Side-chain swaps in a minibinder against an ABM domain-containing protein

The target was an ABM domain-containing protein, possibly one domain of a longer chain, with this sequence: MSIEKLKPLRPLSRTDKPMSSSAAPSRFAVTPEPPYLIVTFASQRIIGEDDGYGEMAVQMGELAAKQPGYLGIESARDAEGFGITNSFWADEASIHAWKREVDHLVAQKLGRQKWYETYRVRIGRVERAYGFDAKSE

Its site was mostly helical and mixed charged side chains with exposed nonpolar ones. The starting design was a 94-residue minibinder of four helices: SSEEKYKELLEKYEDEFMEKRAALLEETAKNEEYWDKFEKIMDKYGDKVFEPFGEPAIEEFYKEEEELMKKYFPEKFKEYSEIHEKLFELYKQQ

The two are predicted to dock like this:
């Protein structure tokens, strides 16, 4: 394991509030100007009746929106349970801190629950971004 | 109603949890000695820090991280831990 790849970065500012995407009705995150970090999470859910997963996911998203360094989230899942979630973060320290909390809260609420058959996590740095809104003038 | 009371308590504990957590994280961010020691813990576990939840190594890694936070920031860690437990108990009820 490379120390540089895993070394937590110090937060940019201890007084910064995370940008909250929950205040907007849009499914699109409102991110600042690059650079920032992106975590992509592609997963296949285990098929079954799991009412606990949906509520937990909502609760985790609401908590994530309150933590320092969170910049937004975008998510979609199809009918077969394949989903992609993009989350946006100010630094690696924020990503680590949040992963730790998710692991602990989910484990304690749902036990050592397995709700994915397969997933892929990719962490990257966004250097450039642009967008388009057809109905905007 | 008991449902309304539960939701009010949940929101209160979630807000307090995020406040206490943010305070603890601020302490870790400004302490260079803490980060140096934390890097050594990360090195000890290597790639195992990416193991799925439930594997013994990731649980041991988190325990060492918590022991380090407790050593350097005992008061803020205690405050964080107490609200974390209260929130967890609420989650178990519903």
């Amino acid at each position: 394991m490379s120390i540089e790849k895993l070394k937590p970065l110090r937060p940019l500012s201890r007084t910064d509030k995370p940008m909250s995407s929950s205040a907007a009705p849009s499914r699109f995150a409102v991110t600042p100007e690059p650079p920032y970090l992106i975590v992509t999470f592609a997963s296949q859910r285990i098929i079954g009746e799991d009412d606990g997963y949906g509520e937990m996911a909502v609760q985790m998203g609401e908590l994530a929106a309150k933590q320092p360094g969170y910049l937004g989230i975008e998510s979609a899942r199809d009918a077969e349970g394949f989903g992609i979630t993009n989350s946006f973060w100010a630094d690696e320290a924020s990503i680590h801190a949040w992963k730790r909390e998710v692991d602990h809260l989910v484990a304690q609420k749902l036990g050592r629950q397995k709700w994915y058959e397969t997933y892929r996590v990719r962490i990257g740095r966004v250097e450039r971004a642009y967008g388009f809104d057809a109905k905007s003038e | 109603s008991s449902e309304e009371k539960y939701k009010e308590l949940l929101e209160k504990y979630e807000d307090e949890f995020m406040e206490k957590r943010a305070a603890l994280l601020e302490e870790t961010a400004k302490n260079e000695e803490y980060w140096d020691k934390f890097e050594k813990i990360m090195d000890k576990y290597g790639d195992k820090v990416f193991e799925p939840f439930g594997e013994p190594a990731i649980e041991e890694f988190y325990k060492e991280e918590e022991e380090l936070m407790k050593k350097y920031f005992p008061e803020k860690f205690k405050e964080y831990s107490e609200i974390h437990e209260k929130l967890f108990e609420l989650y178990k009820q519903q």

Binder helix 1 lay against target Leu63, Lys66 and Gln67, while helices 3 and 4 followed the target stretch from His96 to Arg112. All structures and outcomes were computed rather than measured, with each change in binding reflecting how a prediction rated that variant's interface.

The first trial, I58R, replaced a helix 3 isoleucine that only grazed target Lys99. Predicted affinity fell. The variant could not be placed reliably, so repulsion between the arginine and that lysine remained a conjecture.

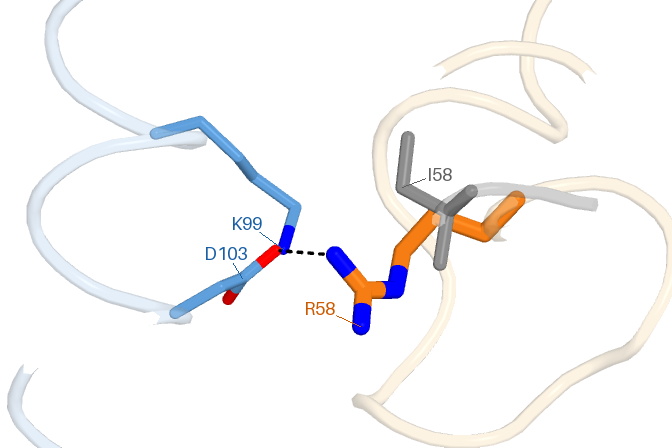
I58R near target Lys99 and Asp103, with the old side chain gray, the new one orange and target residues blue. The close-ups each come from a single predicted structure, whose polar contacts are dashed; a bond that most other predictions lack is treated as absent in the text.

F38Y+Y91K altered binder Phe38, which rested on target His96, and binder Tyr91, which lay against target Gln59 and Lys109. The pair underperformed in silico and gave no dependable pose. An added hydroxyl may have been awkward to bury, or the new lysine may have repelled target Lys109, but the effects were not separated.

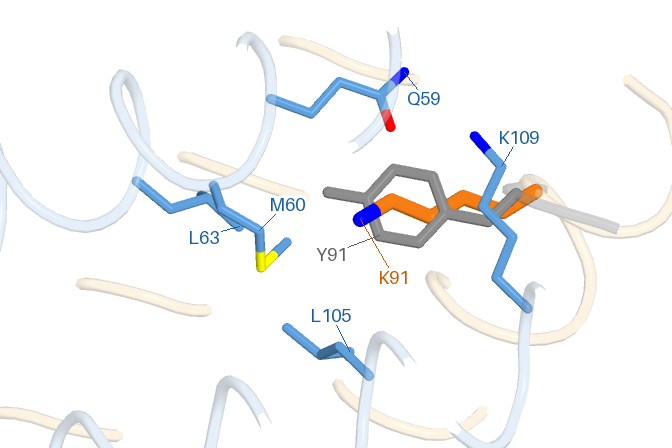
Y91K laid onto the earlier design's pose, near target Gln59, Leu105 and Lys109.

In R21Q+H84R, the outgoing helix 1 arginine hydrogen-bonded to target Gln67 and the Ala97 backbone and touched Glu101, while the helix 4 histidine touched target Leu105. Predicted affinity rose, and this became the parent sequence, the base for further swaps. Binder Gln21 kept the bond to target Gln67, and binder Arg84 formed a salt bridge with target Glu101 while leaning on His104. Moving the positive charge to helix 4 may have paired it better, though neither swap was tested alone.

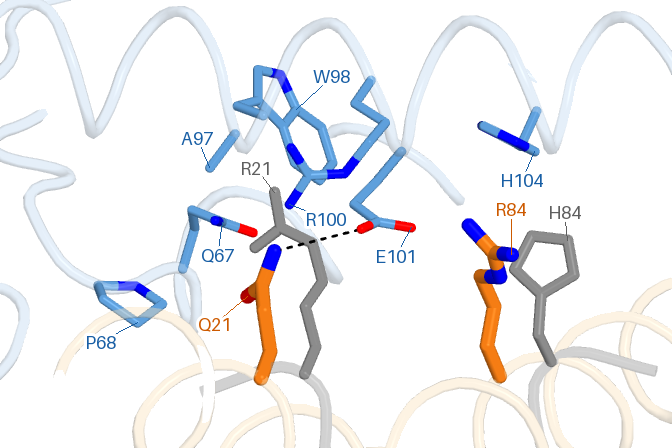
R21Q+H84R with target Gln67, Ala97, Glu101 and His104.

E65M removed a helix 3 glutamate that hydrogen-bonded to target His96 and formed a salt bridge with Arg100. The calculation strongly disfavored it, and no trustworthy pose emerged. Methionine has similar reach but no carboxylate, which suggests that those polar links anchored the helix.

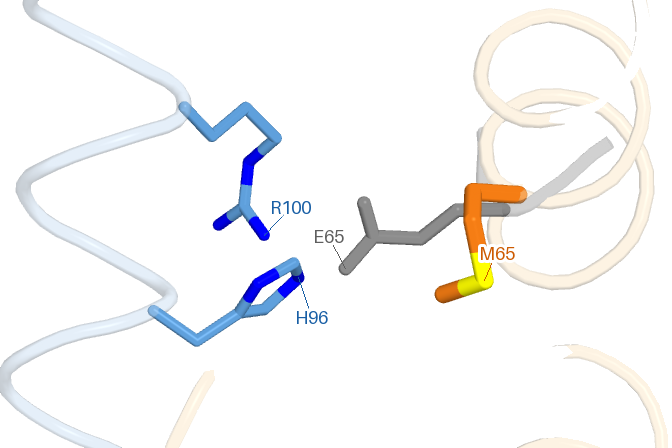
E65M laid onto the earlier design's pose, beside target His96 and Arg100.

Q21E put a charge on the binder residue that hydrogen-bonded to target Gln67. Predicted affinity fell sharply, leaving the binder's placement uncertain. Since the shape hardly changed, the likely causes were the loss of the amide's hydrogen-bond donor or repulsion from target Glu101.

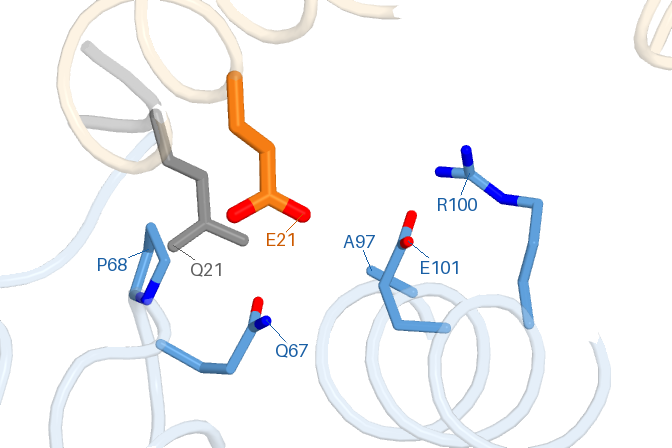
Q21E with target Gln67, Ala97 and Glu101.

M18Y+Y91L replaced a helix 1 methionine lying on target Leu63 and Lys66, and a tyrosine touching target Gln59, Leu105 and Lys109. Predicted affinity held about level, so the parent sequence stayed. Binder Tyr18 reached target Arg14 and Pro68 and bonded to the Gln67 backbone, but binder Leu91 made only a backbone bond to target Gln59. Binder Asp15 also lost its salt bridge to target Lys66, so gains and losses may have cancelled.

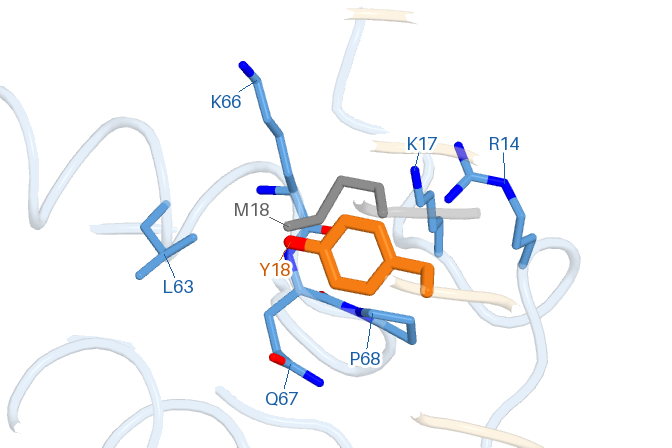
M18Y with target Arg14, Leu63, Lys66, Gln67 and Pro68.

E66L exchanged a helix 3 glutamate that hydrogen-bonded to target His104. It was predicted to stabilize the complex and was carried forward. The leucine merely brushed target Arg100, so the contacts did not explain the gain, although leucine's liking for helices may have contributed.

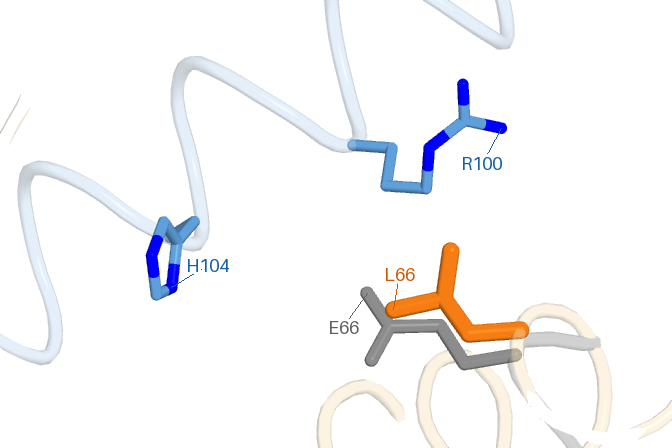
E66L beside target Arg100 and His104.

F88Y added a hydroxyl to the helix 4 ring resting on target His104 and Leu105. The calculation showed no real preference, and the swap was dropped. The tyrosine kept that packing, touched target Gln108 and hydrogen-bonded to Glu101. Those bonds perhaps only repaid the cost of taking the hydroxyl out of water.

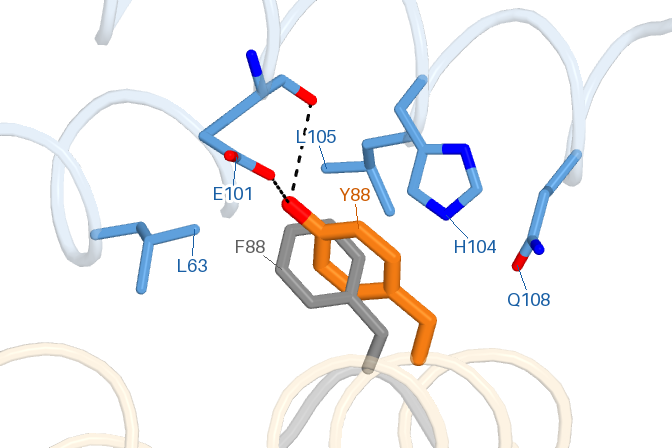
F88Y with target Glu101, His104, Leu105 and Gln108.

T28Q changed a helix 1 threonine that had no lasting contact with the target. It outperformed the parent sequence in silico and was kept. The glutamine made no lasting contact either, but binder Leu25 and Trp35 now met target Ala93. Glutamine suits a helix better than branched threonine does, so the benefit was plausibly indirect.

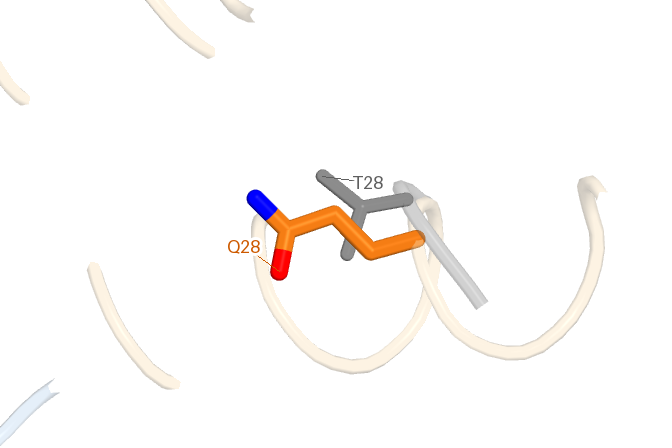
T28Q, with no target residue close enough to draw.

M18I+Q94H involved the binder methionine now spanning target Leu63, Lys66, Gln67 and Pro68, and the terminal glutamine bonded to target Gln59. Predicted affinity was essentially unchanged, and neither swap was retained. The isoleucine kept all but target Pro68, while the histidine scarcely reached Gln59. New packing by binder Ala29 and Trp35 may have offset these losses.

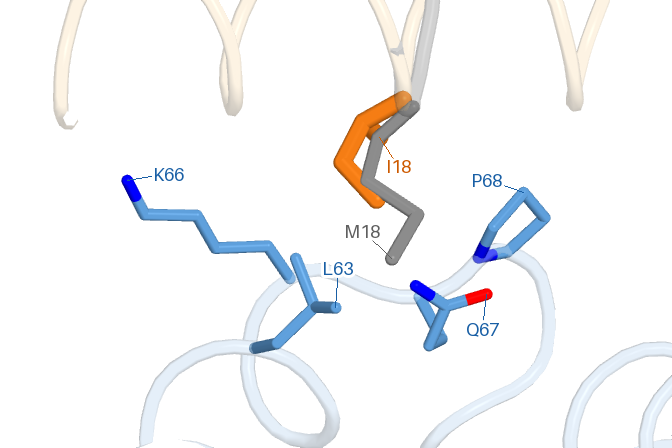
M18I near target Leu63, Lys66, Gln67 and Pro68, with the old binder laid onto the new pose.

F17Y+Q21Y placed tyrosines at binder Phe17, which touched target Glu101, and binder Gln21, the partner of target Gln67. The pair was predicted to destabilize the complex greatly. Binder Tyr17 bonded to target Glu101 and binder Tyr21 to the target Ala97 backbone, but the pose moved and binder Tyr80 lost its bond to target Arg100. Bulk at position 21 was one possible cause.

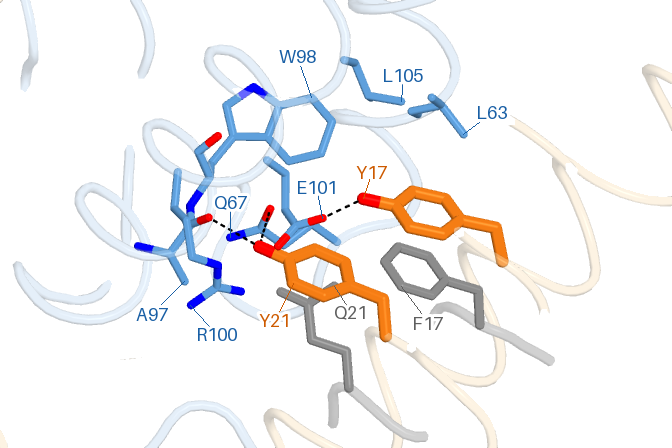
F17Y+Q21Y with target Leu63, Gln67, Ala97 and Glu101.

F17W enlarged the same binder ring beside target Glu101. It performed much like the parent sequence in silico and was not adopted. The tryptophan also reached target Leu63, while binder Glu14 lost contact with target Lys66. The position apparently had room to spare but little to gain from filling it.

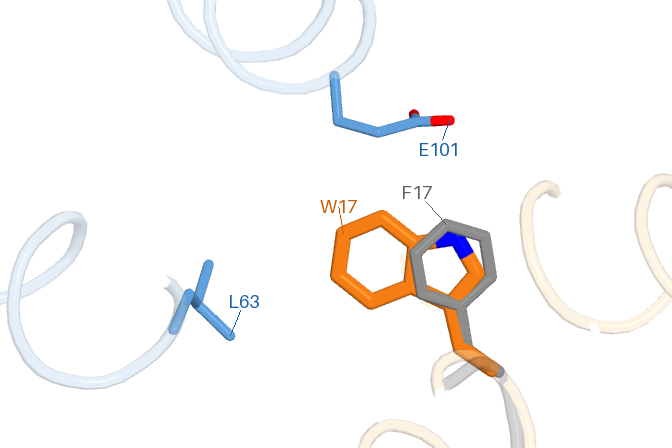
F17W near target Leu63 and Glu101, with the old binder laid onto the new pose.

Y80H replaced a helix 4 tyrosine that hydrogen-bonded to both target Arg100 and Glu101. The calculation disfavored it. Histidine made neither bond and only skimmed Glu101, probably because it could not reach as far as the tyrosine hydroxyl.

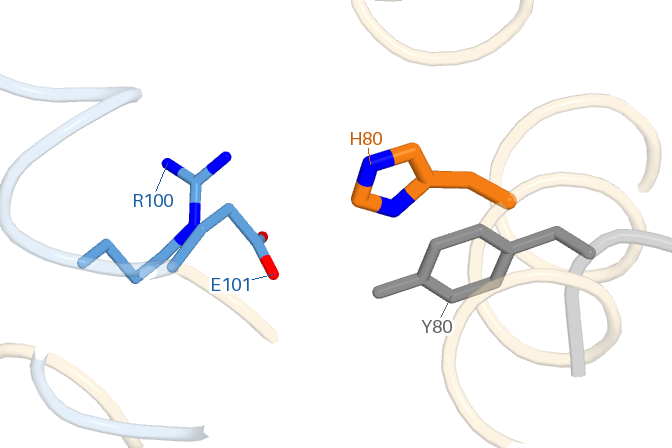
Y80H beside target Arg100 and Glu101.

Y91N changed a binder residue that lay on target Leu105 and bonded through its own backbone to target Lys109. Predicted affinity scarcely moved, and the tyrosine stayed. Asparagine preserved both interactions, suggesting that the ring was dispensable.

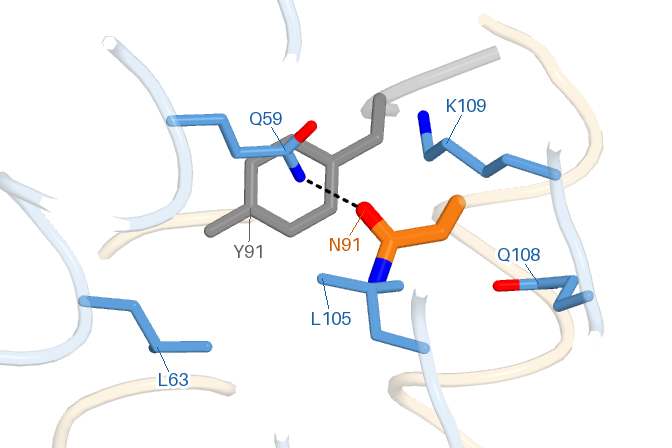
Y91N with target Gln59, Leu105 and Lys109.

F38S put serine in place of the helix 2 ring on target His96. It underperformed by a wide margin in silico. The serine found no stable partner, and the binder shifted, bringing its Met42, Val49 and Phe50 onto that histidine. The phenylalanine had probably helped set how the whole binder sat.

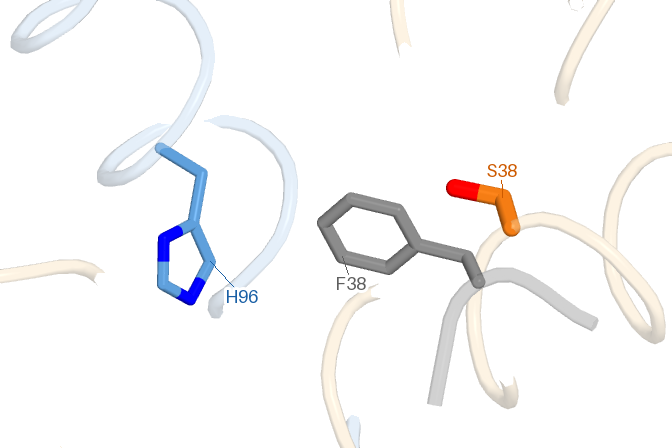
F38S beside target His96.

M18F+E55S swapped the methionine covering target Leu63, Lys66, Gln67 and Pro68, along with a binder loop glutamate lacking any regular partner. The calculation favored the pair, which entered the parent sequence. Binder Phe18 covered the same patch. Binder Ser55 stayed free, but its neighbour Pro52 gained target Gln113, and binder Phe53 gained target Leu110 and Arg112. Either a more rigid side chain at position 18 or a better seated loop could have been responsible.

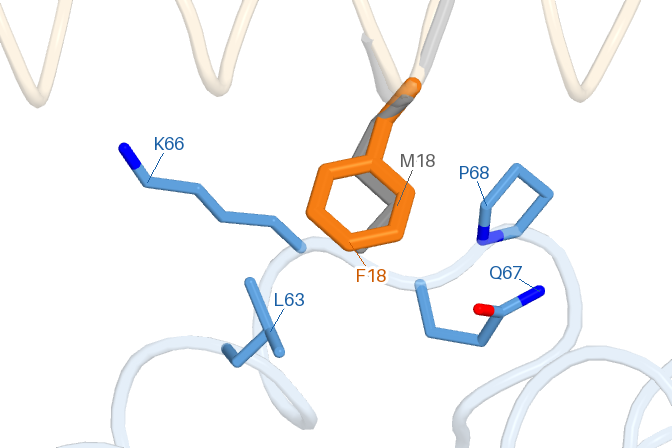
M18F near target Leu63, Lys66, Gln67 and Pro68, with the old binder laid onto the new pose.

E11Y replaced a helix 1 glutamate at the fringe of target Lys66. Predicted affinity fell. The tyrosine was equally marginal, so the contacts offered little explanation, though a longer-range attraction to the lysine may have been lost.

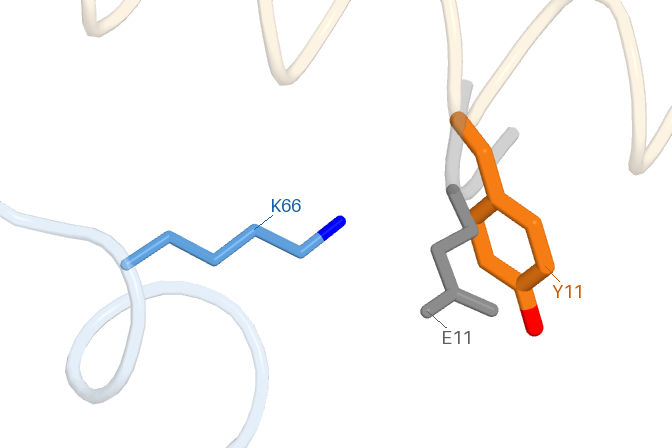
E11Y beside target Lys66.

Q21R+F53L changed the binder glutamine bonded to target Gln67 and the loop phenylalanine nestled among target Asp103, Val106, Ala107, Leu110, Arg112, Gln113 and Trp115. Predicted affinity dropped steeply. In a shifted pose, the leucine retained only target Asp103 and lacked the former backbone bond to Gln113. The arginine paired with target Glu101 but sat near the like-charged Arg100. Both the vacated pocket and that repulsion may have mattered.

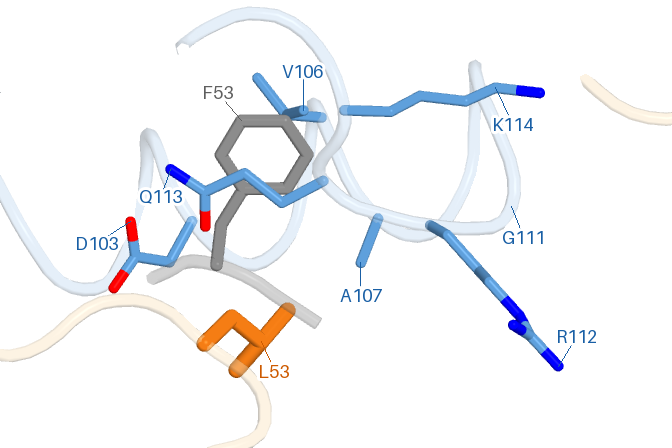
F53L with target Asp103, Val106, Ala107, Arg112 and Gln113.

F88L+Y91L replaced two helix 4 rings, the first on target His104, Leu105 and Gln108 and the second on Leu105. The calculation heavily disfavored the pair. The leucines kept those partners, although position 88 lost its backbone bond to target Gln108 and binder Phe53 lost target Trp115. The contacts did not readily explain so large a drop. Since position 91 had tolerated asparagine, suspicion fell on position 88 or on losing both rings together.

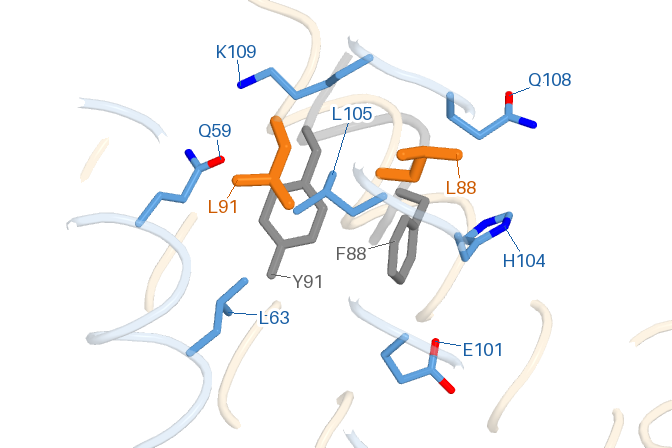
F88L+Y91L with target His104, Leu105, Gln108 and Lys109.

The best design carried M18F+R21Q+T28Q+E55S+E66L+H84R. It far outperformed the starting design in silico and had a confidently predicted interface. Its sequence was: SSEEKYKELLEKYEDEFFEKQAALLEEQAKNEEYWDKFEKIMDKYGDKVFEPFGSPAIEEFYKEELELMKKYFPEKFKEYSEIREKLFELYKQQ

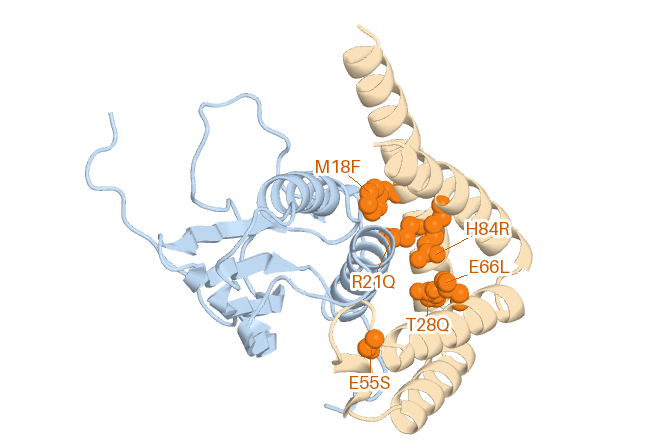
The final complex, with the target pale blue, the binder pale orange and side chains that differ from the start as orange spheres.

The predictions favored a binder with well-matched polar groups at the centre of the site: Glu65 facing target His96 and Arg100, Tyr80 reaching target Arg100 and Glu101, and Arg84 paired with target Glu101. That arginine arrived together with a neutral binder Gln21 facing target Gln67. Around this centre they favored aromatic rings, with binder Phe38 on target His96 and, on the less direct evidence of paired swaps, binder Phe53 by target Val106 and Trp115, binder Phe88 on target His104 and Leu105, and binder Phe18 on target Leu63 and Pro68. Helix-friendly residues suited binder positions 28 and 66, while positions 17 and 91 allowed some variety.

The calculations argued against removing the binder's acids at 11 and 65, shortening Tyr80, shrinking the rings at 38 and probably 53 and 88, or placing arginine at 58. At position 21 they disfavored an acid, and possibly bulky residues too. Extra contacts alone were a poor guide, since several variants gained hydrogen bonds or packing with no rise in predicted affinity.